Changes to a minibinder against a Paenibacillus Gp138 N-terminal domain protein

The target is the phage protein Gp138 N-terminal domain-containing protein from Paenibacillus.

Target sequence: MGDFENMLRSMIDRAVLNLHTAQLCRVLSFDSGSLTCDLQPLFQQVRIDGTAFTLPPITNAPCLRQRYRVEGGEVREYSPHYQAGDIVLTVVAERAIDHVLAGQPADPKINRTHHLSDAIVIGVIGG

Starting binder sequence: PSREEALKESKELIKDYLINAKDHNPFRVIDAFLEAVYKYGKYLSLSDEREVADYAVDFWEENFQ

All structures and binding outcomes here are computed predictions, not measurements.

1. Leu46Met/Glu49Gln changes the binder's third helix, where Leu46 rests against target Asp3 and Glu49 against target Met7. In this mutant, the predicted interaction with the target is strengthened. Met46 keeps target Asp3 and also reaches Phe4 and Met7, while Gln49 stays on Met7. The flexible methionine probably fits this nonpolar patch better, though neither change is tested alone. The mutant becomes the parent.

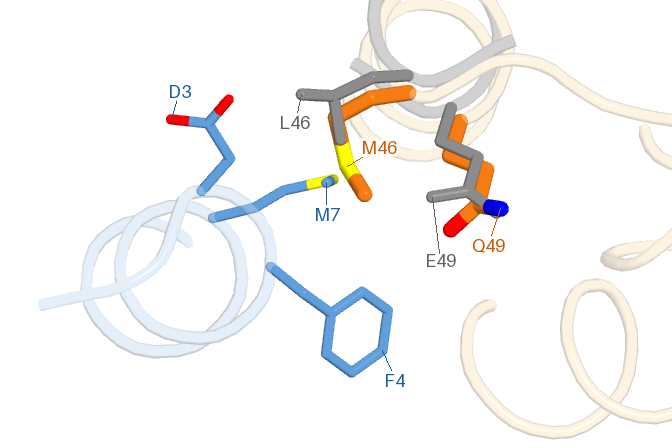
Leu46Met/Glu49Gln beside target Asp3, Phe4 and Met7, with old side chains gray, new ones orange and target residues blue. Throughout, dashed lines are the polar contacts of just the one model drawn; the text counts only contacts that most of the models share.

2. His24Thr/Phe27Trp changes a loop histidine that hydrogen-bonds to target Asn111 and a second-helix phenylalanine lying against target Ala15, Val16 and Leu19. In the prediction, this mutant looks like a wash. Thr24 keeps the backbone pairing with Asn111 but trades the side-chain bond for one to target Thr113, and Trp27 shifts to target Ile12. Gains and losses may cancel. The parent stays.

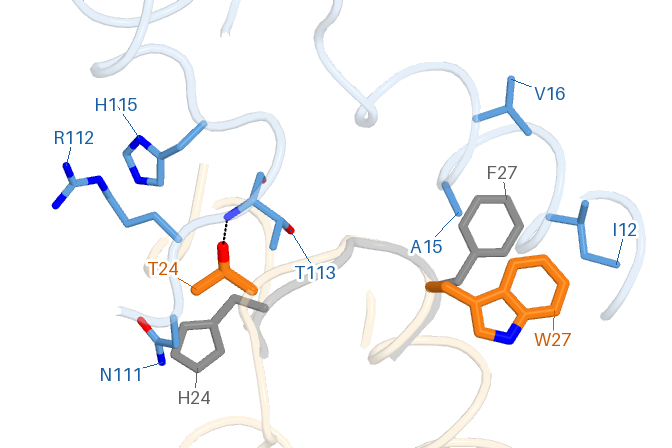
His24Thr/Phe27Trp with target Ile12, Ala15, Val16, Asn111 and Thr113.

3. Asp54Glu/Asp58Gln lengthens two third-helix side chains: Asp54 sits against target Ile48, and Asp58 only grazes it. The predicted effect is that binding gets neither stronger nor weaker. Glu54 still meets Ile48, and Gln58 remains peripheral. Elsewhere, binder Glu61 gains a hydrogen bond to the Ile48 backbone, while binder Arg50 loses its salt bridge with target Asp3, suggesting an even trade. Neither change is kept.

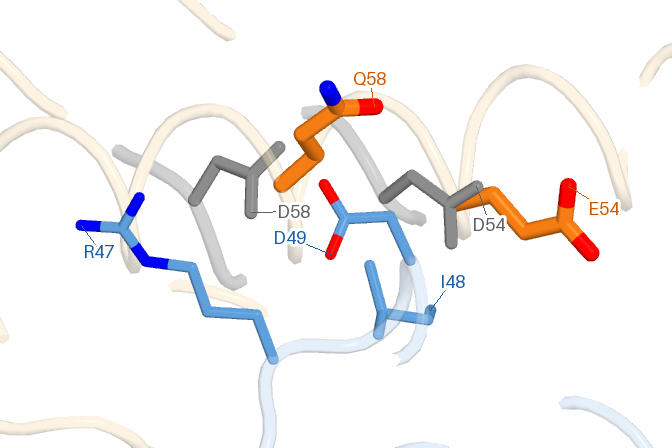
Asp54Glu/Asp58Gln near target Arg47, Ile48 and Asp49.

4. Leu34Phe/Gln65Ala changes a second-helix leucine that brushes target Phe4 and Leu8, and the terminal glutamine, which touches target His20 and has a backbone hydrogen bond to His115. Predicted binding drops. Phe34 settles against Phe4 and Leu8, but binder Val37 loses Phe4, and Ala65 retains only the backbone bond. Either crowding by the ring or the shortened terminal side chain could be responsible. The parent stays.

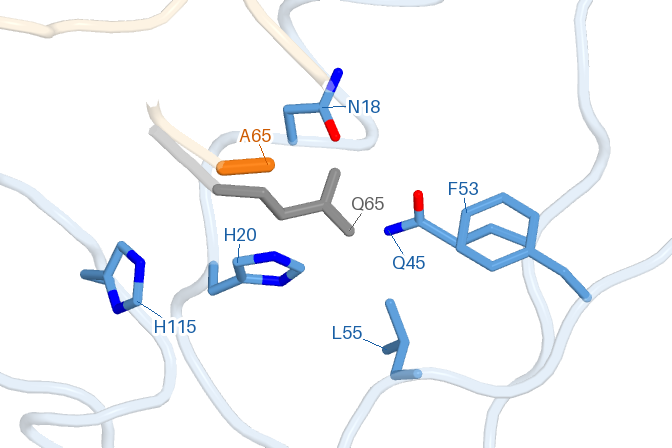
Gln65Ala with target Asn18, His20, Gln45 and His115.

5. Phe27Gly removes the second-helix ring that covers target Ala15, Val16 and Leu19. Modelled against the target, it shows a large loss in affinity and is set aside. No reliable bound arrangement emerges. Since tryptophan is tolerated in mutant 2, the position probably needs nonpolar bulk more than one exact fit; glycine may also loosen the helix.

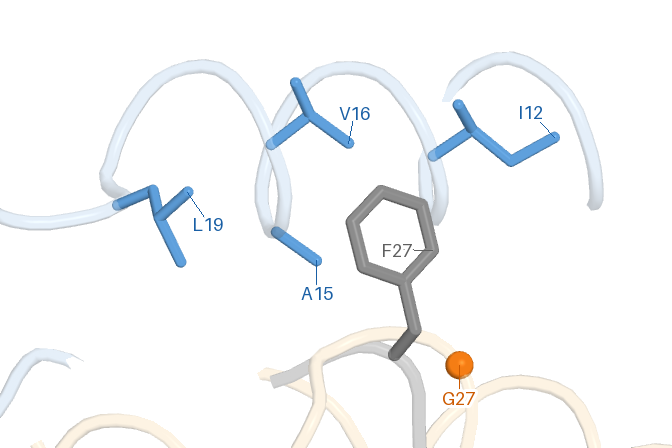
Phe27Gly with target Ile12, Ala15, Val16 and Leu19.

6. Val57Glu/Glu61Asp lies in the third helix. Val57 touches target Arg14 and Ile48, while Glu61 forms a salt bridge with Arg14 and a hydrogen bond to target Asn18. In this mutant, the computed interaction is strengthened. Glu57 keeps the valine's partners, reaches target Met11 and adds its own salt bridge to Arg14. Asp61 holds Arg14 but lets go of Asn18. Pairing both acids with the positive arginine plausibly explains the gain. This becomes the parent.

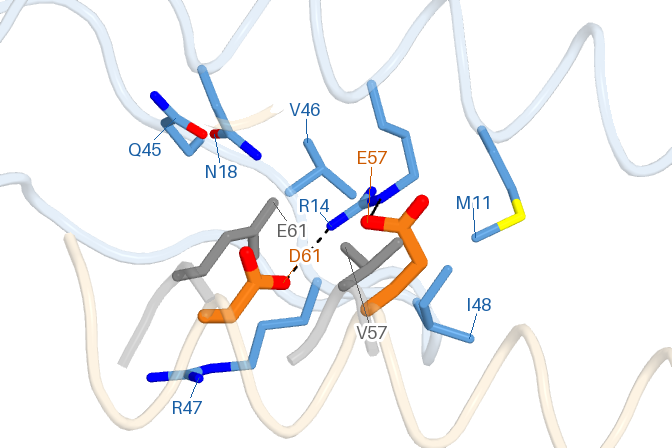
Val57Glu/Glu61Asp with target Met11, Arg14, Asn18 and Ile48.

7. Phe33Ile replaces a second-helix ring nestled among target Phe4, Met7, Leu8 and Met11. As modelled, the mutant looks like a large step backward, and the binder cannot be placed with confidence. A shorter, branched side chain probably cannot span this broad hydrophobic patch as a flat ring does. The parent keeps Phe33.

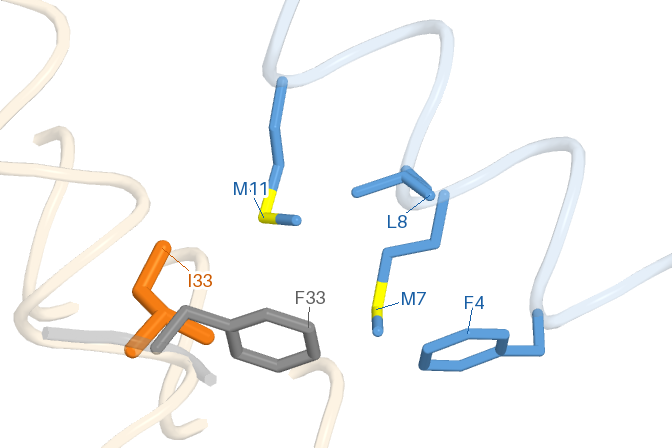
Phe33Ile among target Phe4, Met7, Leu8 and Met11.

8. Asp61Tyr/Gln65Leu replaces a third-helix acid paired with target Arg14 and the terminal glutamine, here bonded to target Asn18 and touching Phe53. The expected effect is that binding gets weaker. Tyr61 hydrogen-bonds to Asn18 and leans on target Arg47 and Phe53, while Leu65 meets target Phe53 and Leu55. The added packing may not repay the salt bridges lost at position 61 and between binder Arg50 and target Asp3. The parent stays.

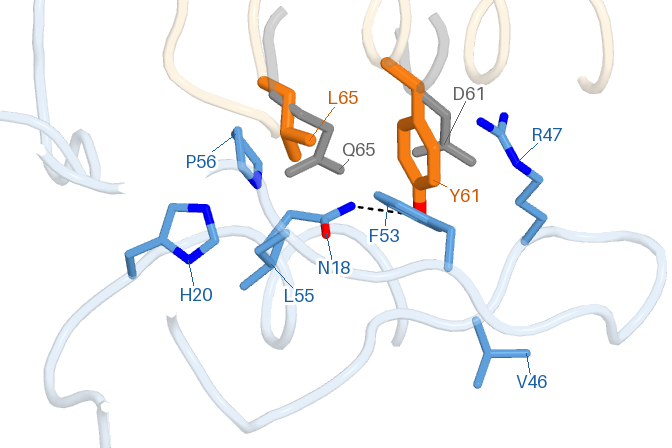
Asp61Tyr/Gln65Leu with target Asn18, Arg47, Phe53 and Leu55.

9. Pro26His/Phe33Leu changes the second helix, where Pro26 fits against target Ala15, Asn18 and Leu19, and Phe33 against target Phe4, Met7, Leu8 and Met11. Predicted binding drops sharply. His26 gains target Arg14 and a hydrogen bond to Asn18 but leaves Leu19, and Leu33 reaches only Met11. Judging by mutant 7, losing the phenyl ring could be enough, although the histidine may contribute. Neither change is kept.

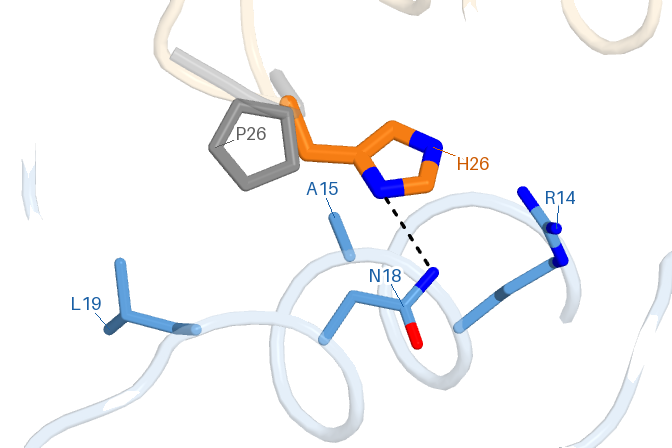
Pro26His with target Arg14, Ala15, Asn18 and Leu19.

10. Asp23Leu changes a residue that touches target Asn111 from the loop before the second helix. Modelled against the target, it shows a gain in affinity and becomes the parent. Leu23 lies against target Thr113, and the loop's backbone hydrogen bonds rearrange: binder Ala21 engages Asn111, and binder His24 takes over from Asn25 at Thr113. The benefit may come from a better-seated loop as much as from the leucine's own contact.

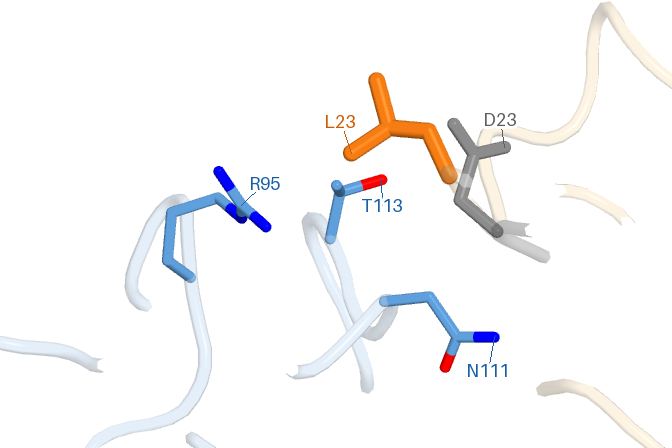
Asp23Leu near target Arg95, Asn111 and Thr113.

11. Asp54Glu/Glu57Lys changes two third-helix acids that touch target Ile48; Glu57 also meets target Met11 and pairs with Arg14. In this mutant, the predicted interaction is greatly weakened, and no dependable complex is obtained. Glu54 is tolerated in mutant 3, so the likelier cause is Lys57, which would put a positive charge beside the arginine. The parent stays.

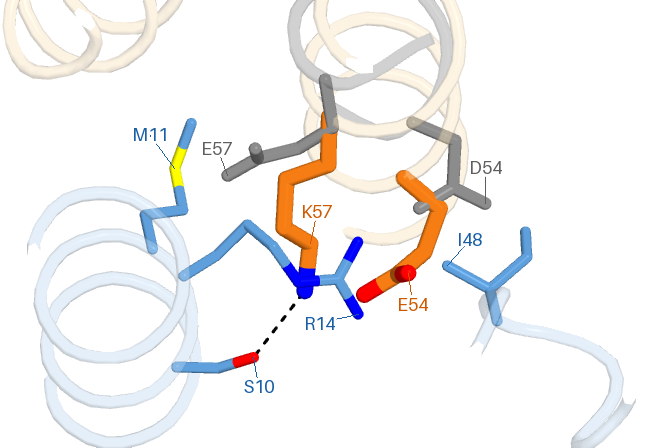
Asp54Glu/Glu57Lys with target Ser10, Met11, Arg14 and Ile48.

12. Pro26Gln/Gln65Leu replaces the proline lying against target Ala15, Asn18 and Leu19, and the terminal glutamine, which now touches target Pro56 and hydrogen-bonds to Asn18, His20 and the Leu116 backbone. In the prediction, this mutant looks like a step backward. Gln26 bonds to Asn18 but loses Leu19. Leu65 meets target Phe53, Pro56 and His115 but gives up the glutamine's hydrogen bonds. Either loss could matter, and neither change is kept.

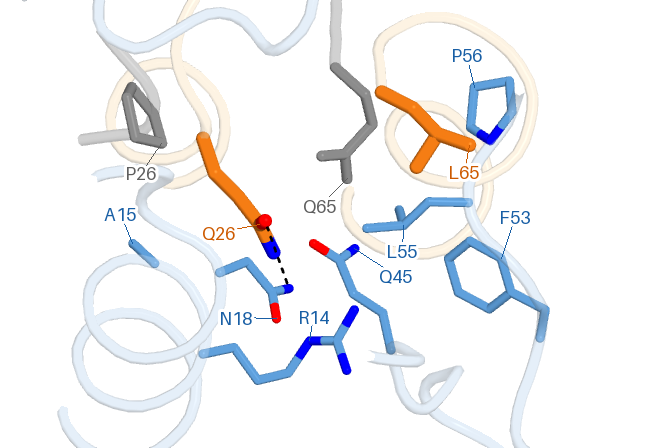
Pro26Gln/Gln65Leu with target Ala15, Asn18, Phe53 and Pro56.

13. Gln65Trp changes only that terminal glutamine, with its contacts to target Asn18, His20, Pro56 and Leu116. The predicted effect is that binding gets stronger. Trp65 spreads over target Phe53, Pro56 and Leu116 and makes a backbone hydrogen bond to His20. The broad indole probably covers this nonpolar surface better than alanine or leucine can, though those appear only alongside other changes. This becomes the parent.

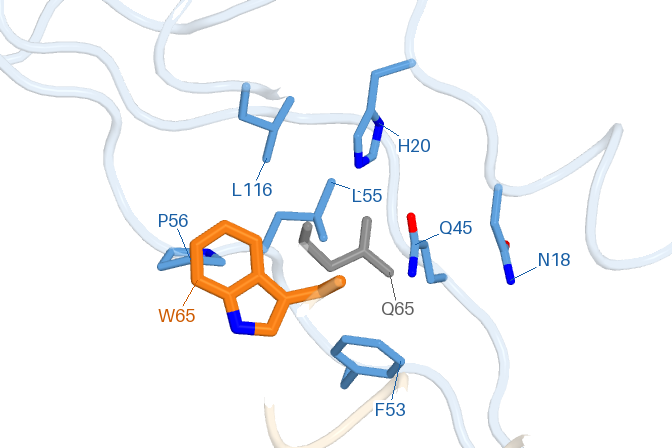
Gln65Trp with target His20, Phe53, Pro56 and Leu116.

14. Glu57Val restores the starting third-helix residue in place of the acid that touches target Ile48 and pairs with Arg14. Computed binding drops steeply. Val57 still touches both but cannot form the salt bridge, and binder Asp61 slips off target Phe53. This single change suggests that the charge matters here, in line with mutants 6 and 11. The parent keeps Glu57.

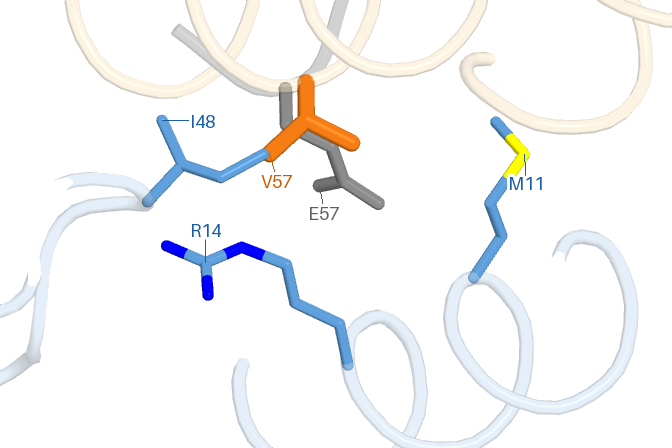
Glu57Val with target Met11, Arg14 and Ile48.

15. Asn25Leu replaces a loop residue that hydrogen-bonds to target Thr113. Modelled against the target, it shows a loss in affinity. Leu25 only skims target Thr113 and His114, and binder His24 loses its backbone pairing with Thr113. The asparagine's amide probably helps anchor the loop, which a similarly sized hydrocarbon cannot do. The parent stays.

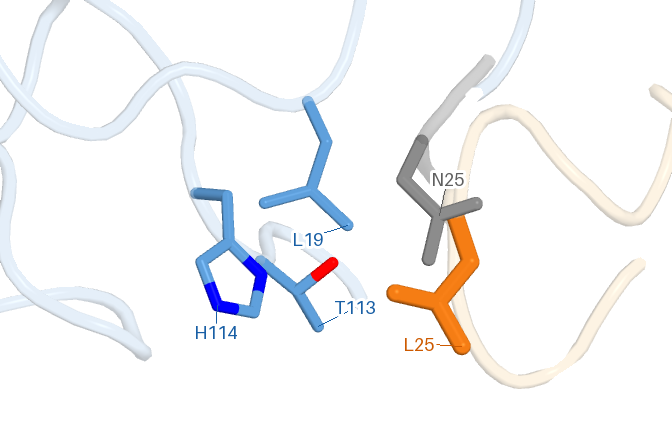
Asn25Leu near target Leu19, Thr113 and His114.

16. Pro26Phe puts an aromatic ring at the start of the second helix, where proline meets target Ala15, Asn18 and Leu19. As computed, the mutant looks like a major step backward, with no trustworthy placement of the binder. Together with the histidine and glutamine mutants, this suggests that the site suits a compact residue, or that proline's rigidity sets up the helix. The parent keeps Pro26.

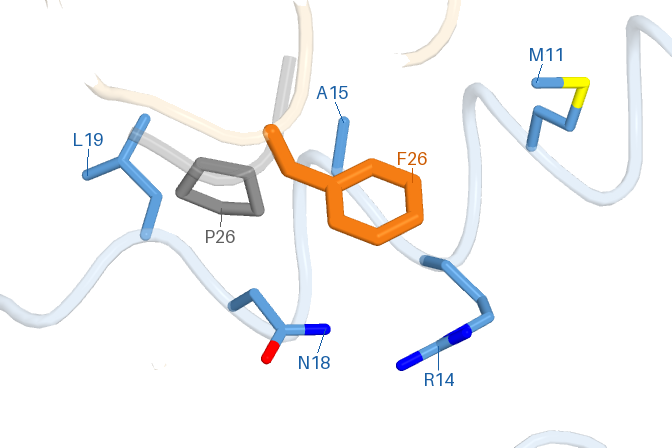
Pro26Phe with target Arg14, Ala15, Asn18 and Leu19.

17. Asn25Glu/Phe33Val changes the loop asparagine bonded to target Thr113 and the second-helix ring on target Phe4, Leu8 and Met11. Predicted binding falls far below the parent's. Glu25 hardly reaches Thr113, binder Ala21 and His24 lose backbone bonds to the target, and Val33 retains only Met11. Both positions are sensitive when changed alone, so both probably contribute. Neither change is kept.

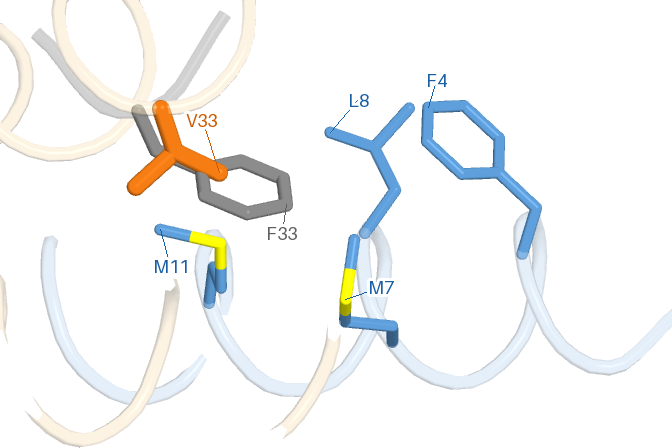
Phe33Val among target Phe4, Met7, Leu8 and Met11.

The best design is mutant 13, which carries Asp23Leu/Leu46Met/Glu49Gln/Val57Glu/Glu61Asp/Gln65Trp. It is predicted to bind far better than the starting design, with a confidently modelled interface.

Final binder sequence: PSREEALKESKELIKDYLINAKLHNPFRVIDAFLEAVYKYGKYLSMSDQREVADYAEDFWDENFW

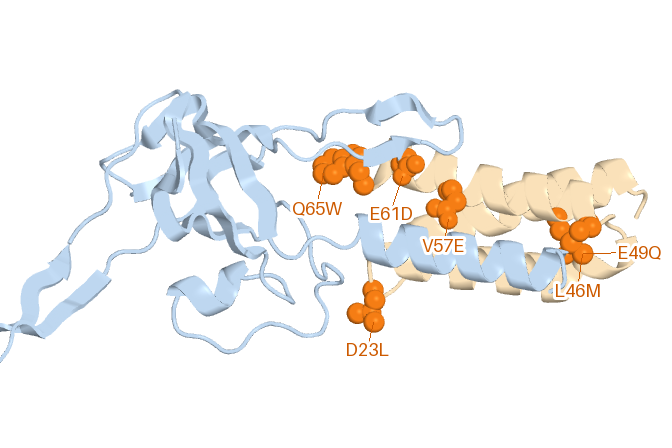
The final complex, with the target pale blue, the binder pale orange and side chains that differ from the start as orange spheres.

The predictions favor a hydrophobic binder face along the target helix bearing Phe4, Leu8, Met11 and Ala15. That face has a compact proline at 26, a large aromatic at 27 and phenylalanine at 33, flanked by Ile30, Leu34, Val37 and Ala53. Met46 extends it, though its gain is seen only together with Gln49.

Beside this face, the predictions favor acids opposite target Arg14, above all binder Glu57, accompanied by Asp61. They also favor a terminal tryptophan over target Phe53, Pro56 and Leu116. In the binder loop that hydrogen-bonds to target Asn111 and Thr113, they prefer asparagine at 25 and leucine at 23. That leucine is not among the final contacts, so its role may be indirect.

The binder changes to avoid, on these predictions, are smaller aliphatic residues at 33, glycine at 27, larger residues at 26, valine or lysine at 57, and loss of the hydrogen bond at 25. New contacts elsewhere do not appear to compensate for giving up a well-seated ring or a salt bridge to target Arg14.